Substitutions in a minibinder against dihydrofolate reductase

The starting design is a helical, 92-residue minibinder that lays its second helix across the loops and helices of one site on dihydrofolate reductase from Ignavibacteriota. All structures and binding changes here are computed, not measured, and reflect how a structure prediction model rates each variant's interface.

Target sequence: MEIIIIAAIANNNIIGKDGTIPWHSKEDFKHFKETTLGFPIIMGRKTFQSIGKPLVKRKNIIITRDKNYIYNHEDVFVFNDLINSIEFCRGENYEKVFIIGGAEIYIQALKFADRLIISHMKLETEGDTFFPEFENEWKVELSKDYNDFILKEWVRK

Starting design: DLEDEIDEILEEFLAAIEEEMEDEDDADAAWFYMNSAFNQFQENYDKDPEESEKKLYKNYRKIAKDFDLTEKEQKIFAKFVEDIIELFRKYQ

This is the structural model for those sequences.
Amino acid sequence: MEIIIIAAIANNNIIGKDGTIPWHSKEDFKHFKETTLGFPIIMGRKTFQSIGKPLVKRKNIIITRDKNYIYNHEDVFVFNDLINSIEFCRGENYEKVFIIGGAEIYIQALKFADRLIISHMKLETEGDTFFPEFENEWKVELSKDYNDFILKEWVRK
Amino acid sequence: DLEDEIDEILEEFLAAIEEEMEDEDDADAAWFYMNSAFNQFQENYDKDPEESEKKLYKNYRKIAKDFDLTEKEQKIFAKFVEDIIELFRKYQ
Repeated sequence: MEIIIIAAIANNNIIGKDGTIPWHSKEDFKHFKETTLGFPIIMGRKTFQSIGKPLVKRKNIIITRDKNYIYNHEDVFVFNDLINSIEFCRGENYEKVFIIGGAEIYIQALKFADRLIISHMKLETEGDTFFPEFENEWKVELSKDYNDFILKEWVRK
Repeated sequence: DLEDEIDEILEEFLAAIEEEMEDEDDADAAWFYMNSAFNQFQENYDKDPEESEKKLYKNYRKIAKDFDLTEKEQKIFAKFVEDIIELFRKYQ
């Protein structure tokens, strides 16, 4: 099973500001939907709250330390740690699993990830939430130019 | 309660943008970014209600510009923002 981080980052690895995304890109959102469709997506509870509802045609996996957290939906699964959620996906024989954020989940997932699919946004912004530093251990395998971003797929050196 | 009324407003907003916006991908993206702005509002409202309201309007105006929303679409987003602000003021 390939463990994939998918993220959109601005200048200085910014991914958020004041609990929200400080940019809008229809093109990046479409890329995200198409790339993850049919595969499990793993996220922190705050990221799930930002999405606002389960994404259709995907297993929505929420990581939280709150043992009382419940979300009653056939496509939603709650785990208290990242490793167990990945092993659940492996037991289901998925070819891919996507880690979709936030910052704390990205930091943990970098240890296990086989691939990073990163939208390098063509903008500068202020932010208070960051994607972890990674470039010393990863190399670009593929690069594609979009209007709003440069898509780079990174693999381990 | 507050959460039930929030859910009603969100459901009405989602249904309205799905009906009015022709491009499904644009509607999904607009929903995502507006709901993210609402979550920022919800998390910060108790600390500073006035600033939270200003930021929610700012986020709405930015979305309206970035998505080239029609006047009719903008009215749907504005109603959502107004309904949310009215609701939170009521429960304060």

At the centre, binder Phe32 and Tyr33 meet a patch formed by target Ile21, His24, Phe29 and Ile51. Binder Asp25, Asp26 and Asp28 face target lysines, while the third helix gathers around target His24. Each step modifies the baseline, the best design so far. Residues belong to the binder unless marked as the target's.

1. Ile84Met alters a fourth-helix residue with no lasting target contact. Predicted binding is essentially unchanged, and the baseline stays. Methionine likewise remains outside the interface.

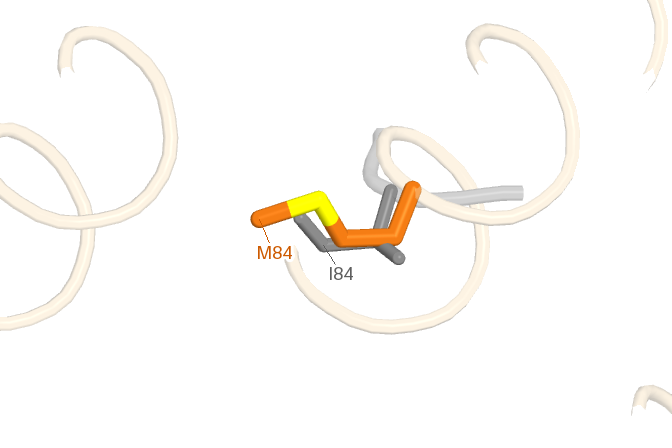
Ile84Met is shown with the old side chain gray and the new one orange; target residues, blue in close-ups, are too distant to appear. Dashes in these pictures mark polar contacts in a single prediction; only those that persist from model to model count as bonds in the text.

2. Phe32Ser replaces the ring lying against target Ile21, Phe29, Ser50 and Ile51, while Glu43Tyr changes a residue grazing target Lys46 and Gln49. The pair is predicted to weaken binding greatly and is dropped. Ser32 reaches only target Phe29, and Tyr43 finds no steady partner. Lost hydrophobic packing is the likely cause, though neither substitution is tested alone.

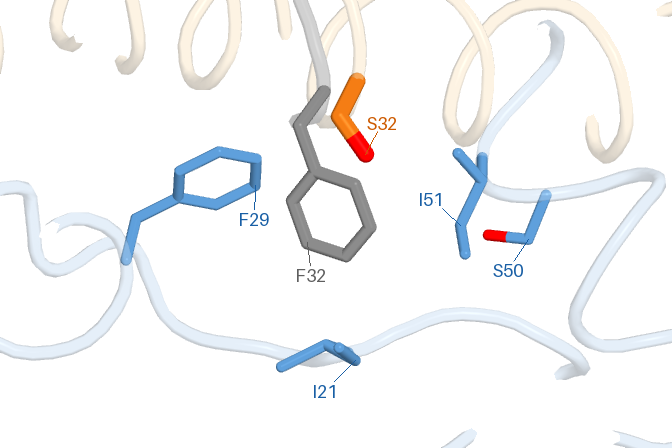
Phe32Ser is shown with target Ile21, Phe29, Ser50 and Ile51.

3. Ser36Asn enlarges a residue hydrogen-bonded to target Thr20. Little change in binding is expected, so serine stays. Asparagine rests on target Thr20 and bonds to target Ser50 and the Ile21 backbone, apparently an even exchange of polar interactions.

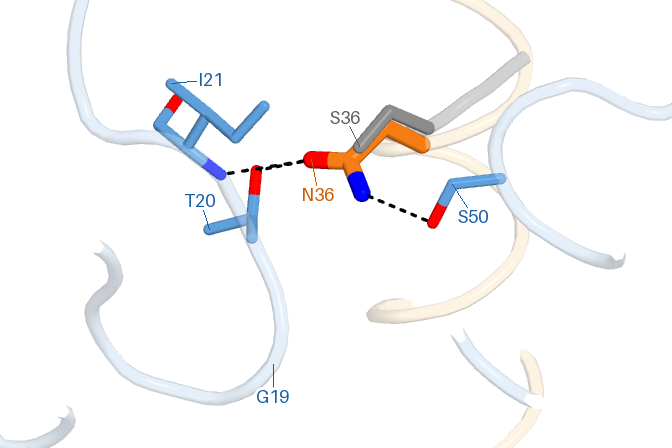
Ser36Asn appears beside target Thr20, Ile21 and Ser50.

4. Asp25Arg, Tyr33His and Asn59Ser come together. Asp25 pairs with target Lys30 and Lys33; Tyr33 contacts target Ile21, His24 and the Ser25 backbone; Asn59 brushes target His24. The set is expected to hurt binding severely and is discarded. Arg25 pairs with target Glu34 but lies near the like-charged Lys30, His33 retains only target His24, and Ser59 has no partner. Repulsion and reduced packing may both contribute.

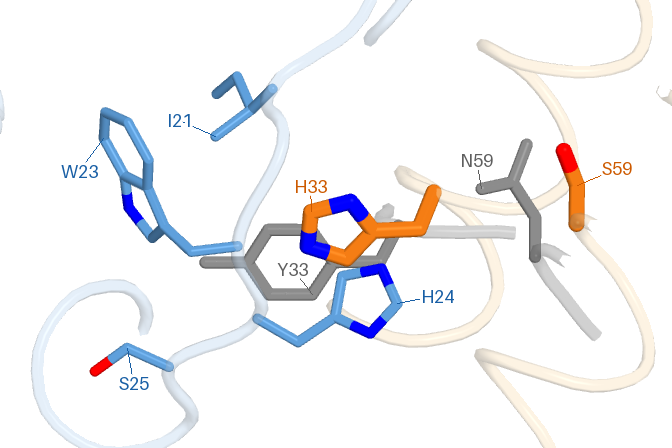
Tyr33His and Asn59Ser are drawn with target Ile21, Trp23, His24 and Ser25.

5. Asp25Ser removes the charge facing target Lys30 and Lys33, and Phe32Tyr adds a hydroxyl to the central ring. Modelled binding holds level, leaving the baseline in place. Tyr32 keeps the ring's partners, while Ser25 loses the salt bridges, suggesting that these are dispensable.

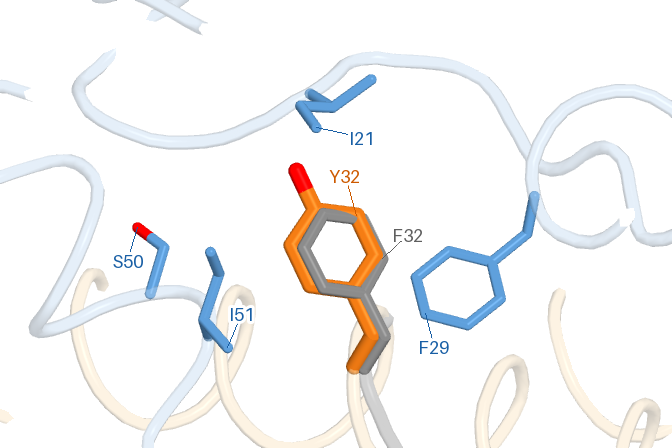
Phe32Tyr appears among target Ile21, Phe29, Ser50 and Ile51.

6. Asn59Lys lengthens a residue that just reaches target His24. It is predicted to be neutral and is not adopted. Lysine hydrogen-bonds to target His24 and the Ile21 backbone, but the cost of ordering and desolvating it may offset the gain.

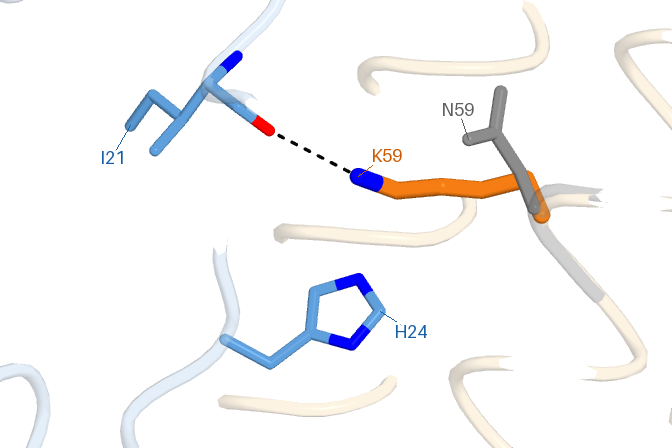
Asn59Lys is shown with target Ile21 and His24.

7. Asp26Glu extends a salt-bridge partner of target Lys26, Glu43Pro alters the residue near target Lys46 and Gln49, and Phe67Trp enlarges a ring against target His24 and Lys26. Weaker binding is predicted, so the baseline stands. The salt bridge survives and Trp67 bonds to the target His24 backbone, but Asp66 and Gln40 lose hydrogen bonds. Tryptophan's bulk or proline's disturbance of the second helix could be responsible.

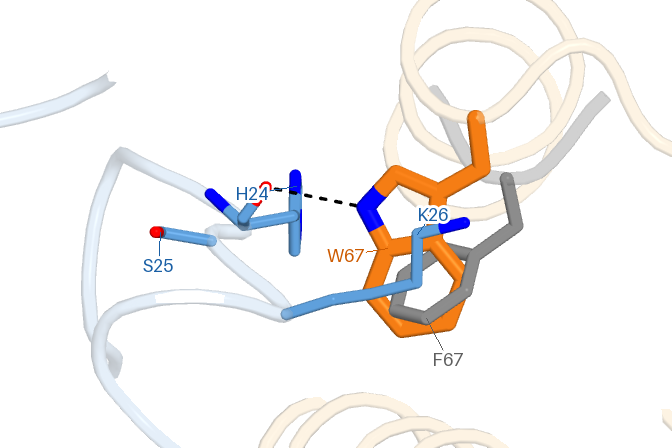
Phe67Trp is drawn beside target His24, Ser25 and Lys26.

8. Glu18Gln neutralizes a first-helix residue that skims target Lys53. Binding is expected to stay much the same, and glutamate remains. Glutamine's contact is equally marginal, so charge here probably matters little.

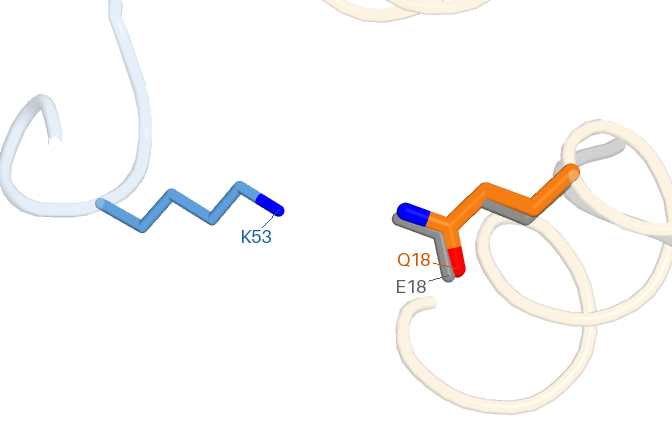
Glu18Gln appears with target Lys53.

9. Phe67Leu replaces the ring against target His24 and Lys26. It is predicted to strengthen binding and enters the baseline. Leucine keeps both partners and adds a backbone hydrogen bond with target Lys26. The smaller side chain may allow a closer approach.

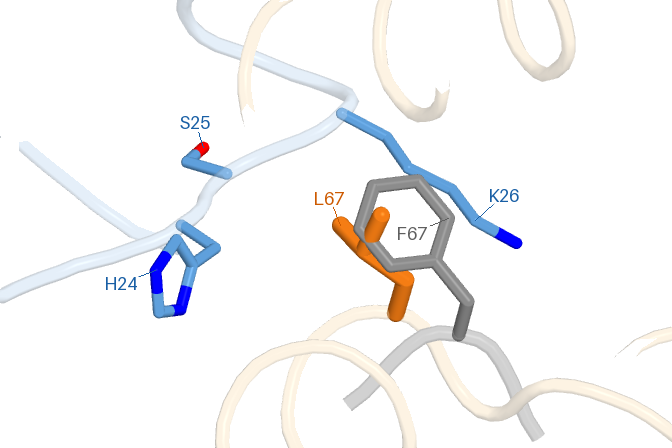
Phe67Leu is shown with target His24, Ser25 and Lys26.

10. Asp28Tyr changes a residue that touches target Phe29 and pairs with target Lys33. This is expected to hurt binding and is set aside. Tyrosine lies against target Phe29 and Lys53, which apparently fails to repay the lost salt bridge.

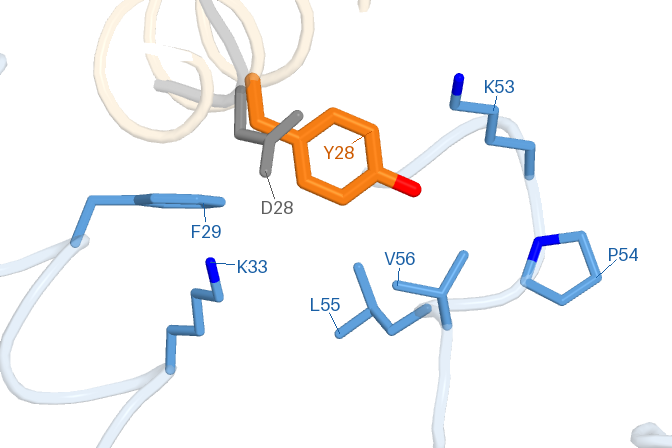
Asp28Tyr appears near target Phe29, Lys33 and Lys53.

11. Asn35Ala removes an amide bonded to the backbone of target Gln49 and Ser50, while Tyr57Glu alters a residue outside the interface. Stronger binding is predicted, and both carry forward. Ala35 only brushes target Ser50 through Gly52, Glu57 makes no steady contact, and Asn39 now meets target Ser50. Trimming position 35 may let the helix settle, although the added negative charge could also help.

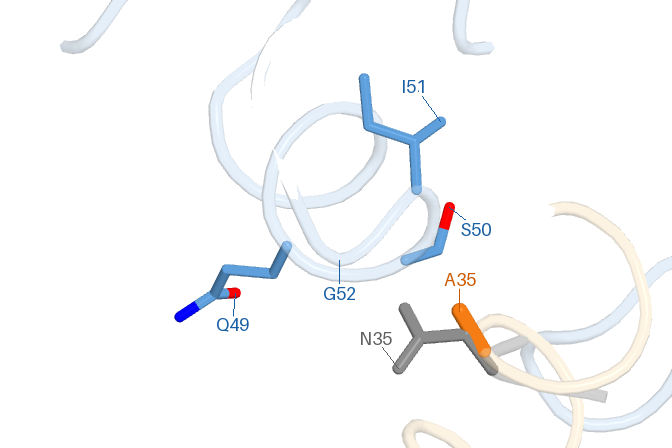
Asn35Ala is drawn with target Gln49 through Gly52.

12. Asp28Asn neutralizes a partner of target Lys33, and Phe32Glu replaces the ring against target Ile21, Phe29 and Ile51. Together they are predicted to weaken binding sharply, and neither is kept. The binder can no longer be placed reliably, so its contacts are unknown. A carboxylate on a hydrophobic patch is a plausible cause, perhaps compounded by losing the salt bridge.

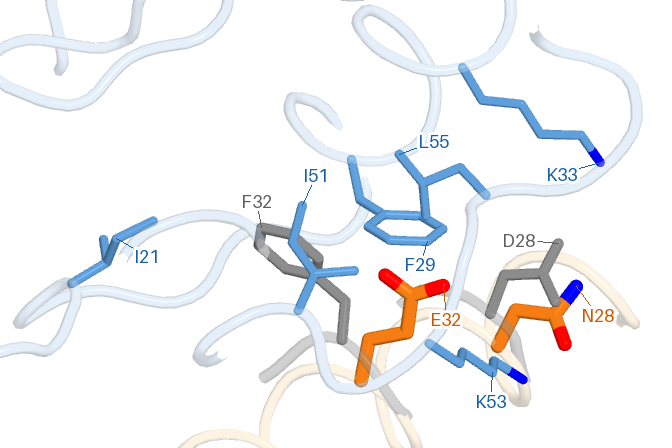
Phe32Glu and Asp28Asn are shown with target Ile21, Phe29, Lys33 and Ile51.

13. Trp31Phe joins Ser36Asn and Asn59Lys. Trp31 bonds to the target Ile51 backbone and covers target Gly52 and Lys53; Ser36 bonds to target Thr20 and Ser50; Asn59 now lacks a steady partner. Predicted binding hardly moves, and the baseline holds. Phe31 retains only target Lys53, while Asn36 and Lys59 bond to the target Ile21 backbone. Gains and losses may cancel, or each may be small.

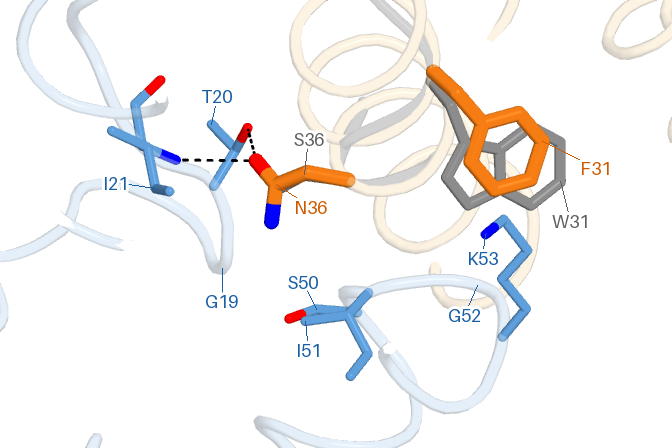
Ser36Asn and Trp31Phe appear with target Thr20, Ile21 and Ser50 through Lys53.

14. Leu2Lys and Glu50Lys, both outside the interface, accompany Ser36Asn at the contact with target Thr20 and Ser50. No appreciable binding change is expected, and none is retained. The lysines stay unengaged, and Asn36 again trades a bond to target Thr20 for one to the target Ile21 backbone, seemingly without profit.

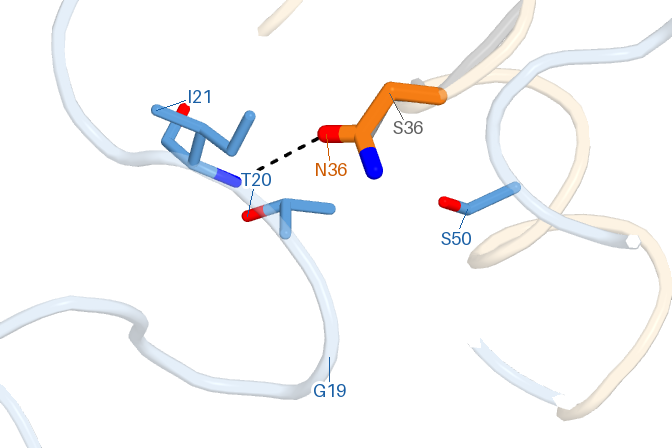
Ser36Asn is drawn with target Gly19, Thr20, Ile21 and Ser50.

15. Leu14Glu and Trp31Phe alter residues lying against target Lys53, while Gln40Ala shortens one that touches target Thr20 and bonds to the target Asp18 backbone. The combination is expected to help binding and becomes the baseline. Glu14 forms a salt bridge with target Lys53, Phe31 covers target Gly52 and Lys53, and Ala40 nestles against target Gly19 and Thr20. Ser36 and Ala37 gain backbone hydrogen bonds with that threonine. Charge pairing and a closer helix are plausible reasons, but their shares cannot be separated.

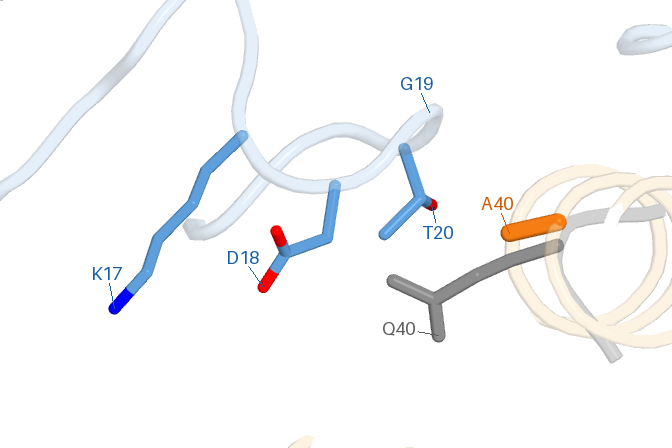
Gln40Ala is shown beside target Lys17 through Thr20.

16. Glu24Asp changes a residue grazing target Lys33, Ala29Ile enlarges one against target Phe29, and Tyr33Phe deletes the hydroxyl bonded to the target Ser25 backbone. These are predicted to weaken binding and are dropped. Asp24 loses touch, Ile29 spreads onto target Lys26 and Lys30, and Phe33 keeps only target His24. The missing hydroxyl, crowding by isoleucine, or both may explain the result.

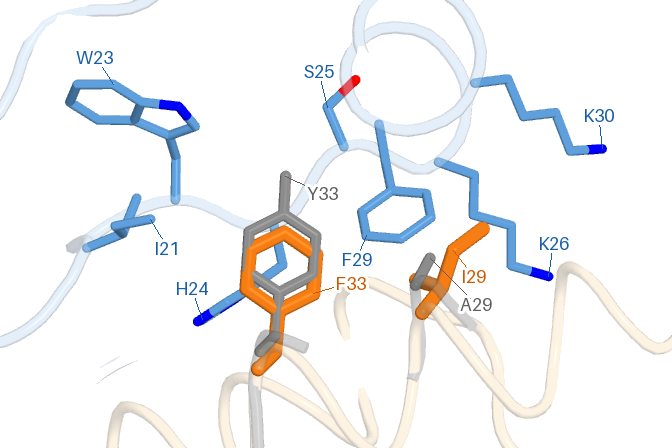
Tyr33Phe and Ala29Ile appear with target Ile21, His24, Ser25, Lys26, Phe29 and Lys30.

17. Asn39Ala trims a residue against target Gln49 and Ser50, and Ala78Lys changes one outside the interface. Computed binding is about equal, so the baseline stays. Ala39 keeps target Ser50 and Lys78 finds no partner, suggesting that the contact with target Gln49 contributes little.

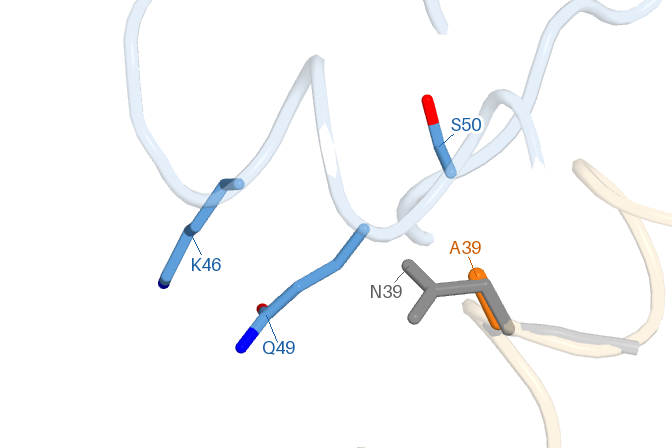
Asn39Ala is drawn with target Lys46, Gln49 and Ser50.

The best design comes from step 15 and carries Leu14Glu, Trp31Phe, Asn35Ala, Gln40Ala, Tyr57Glu and Phe67Leu. It is predicted to bind far more strongly than the starting design, with a confidently modelled interface.

Final design: DLEDEIDEILEEFEAAIEEEMEDEDDADAAFFYMASAFNAFQENYDKDPEESEKKLEKNYRKIAKDLDLTEKEQKIFAKFVEDIIELFRKYQ

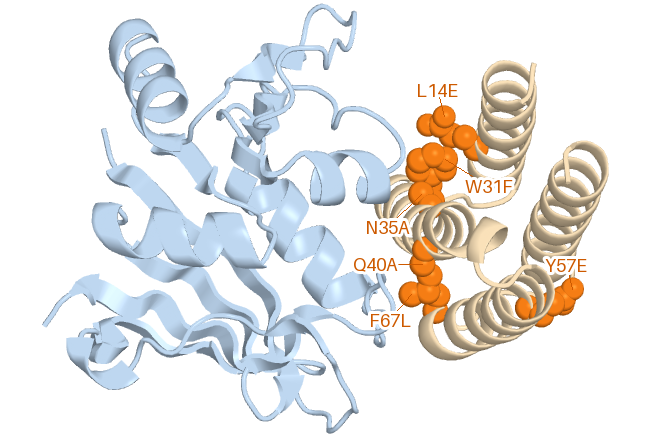
The final complex shows the target in pale blue, the binder in pale orange and the substituted side chains as orange spheres.

Against this target, the predictions favor an aromatic centre: phenylalanine or tyrosine at binder position 32 against target Ile21, Phe29 and Ile51, and Tyr33 reaching the target Ser25 backbone. They favor leucine over phenylalanine at 67, beside target His24 and Lys26, and acidic residues facing target lysines, notably Asp28 and probably Glu14. Alanines at 35 and 40 appear to suit places where the helix passes close to the target backbone, though that evidence comes from combined substitutions.

The predictions disfavor tyrosine at 28 and combinations that place a small or charged residue at 32, replace Tyr33, or bring Pro43 together with Trp67. Extra hydrogen bonds from positions 36 and 59 bring no expected gain, so close fit seems to matter more than additional polar contacts.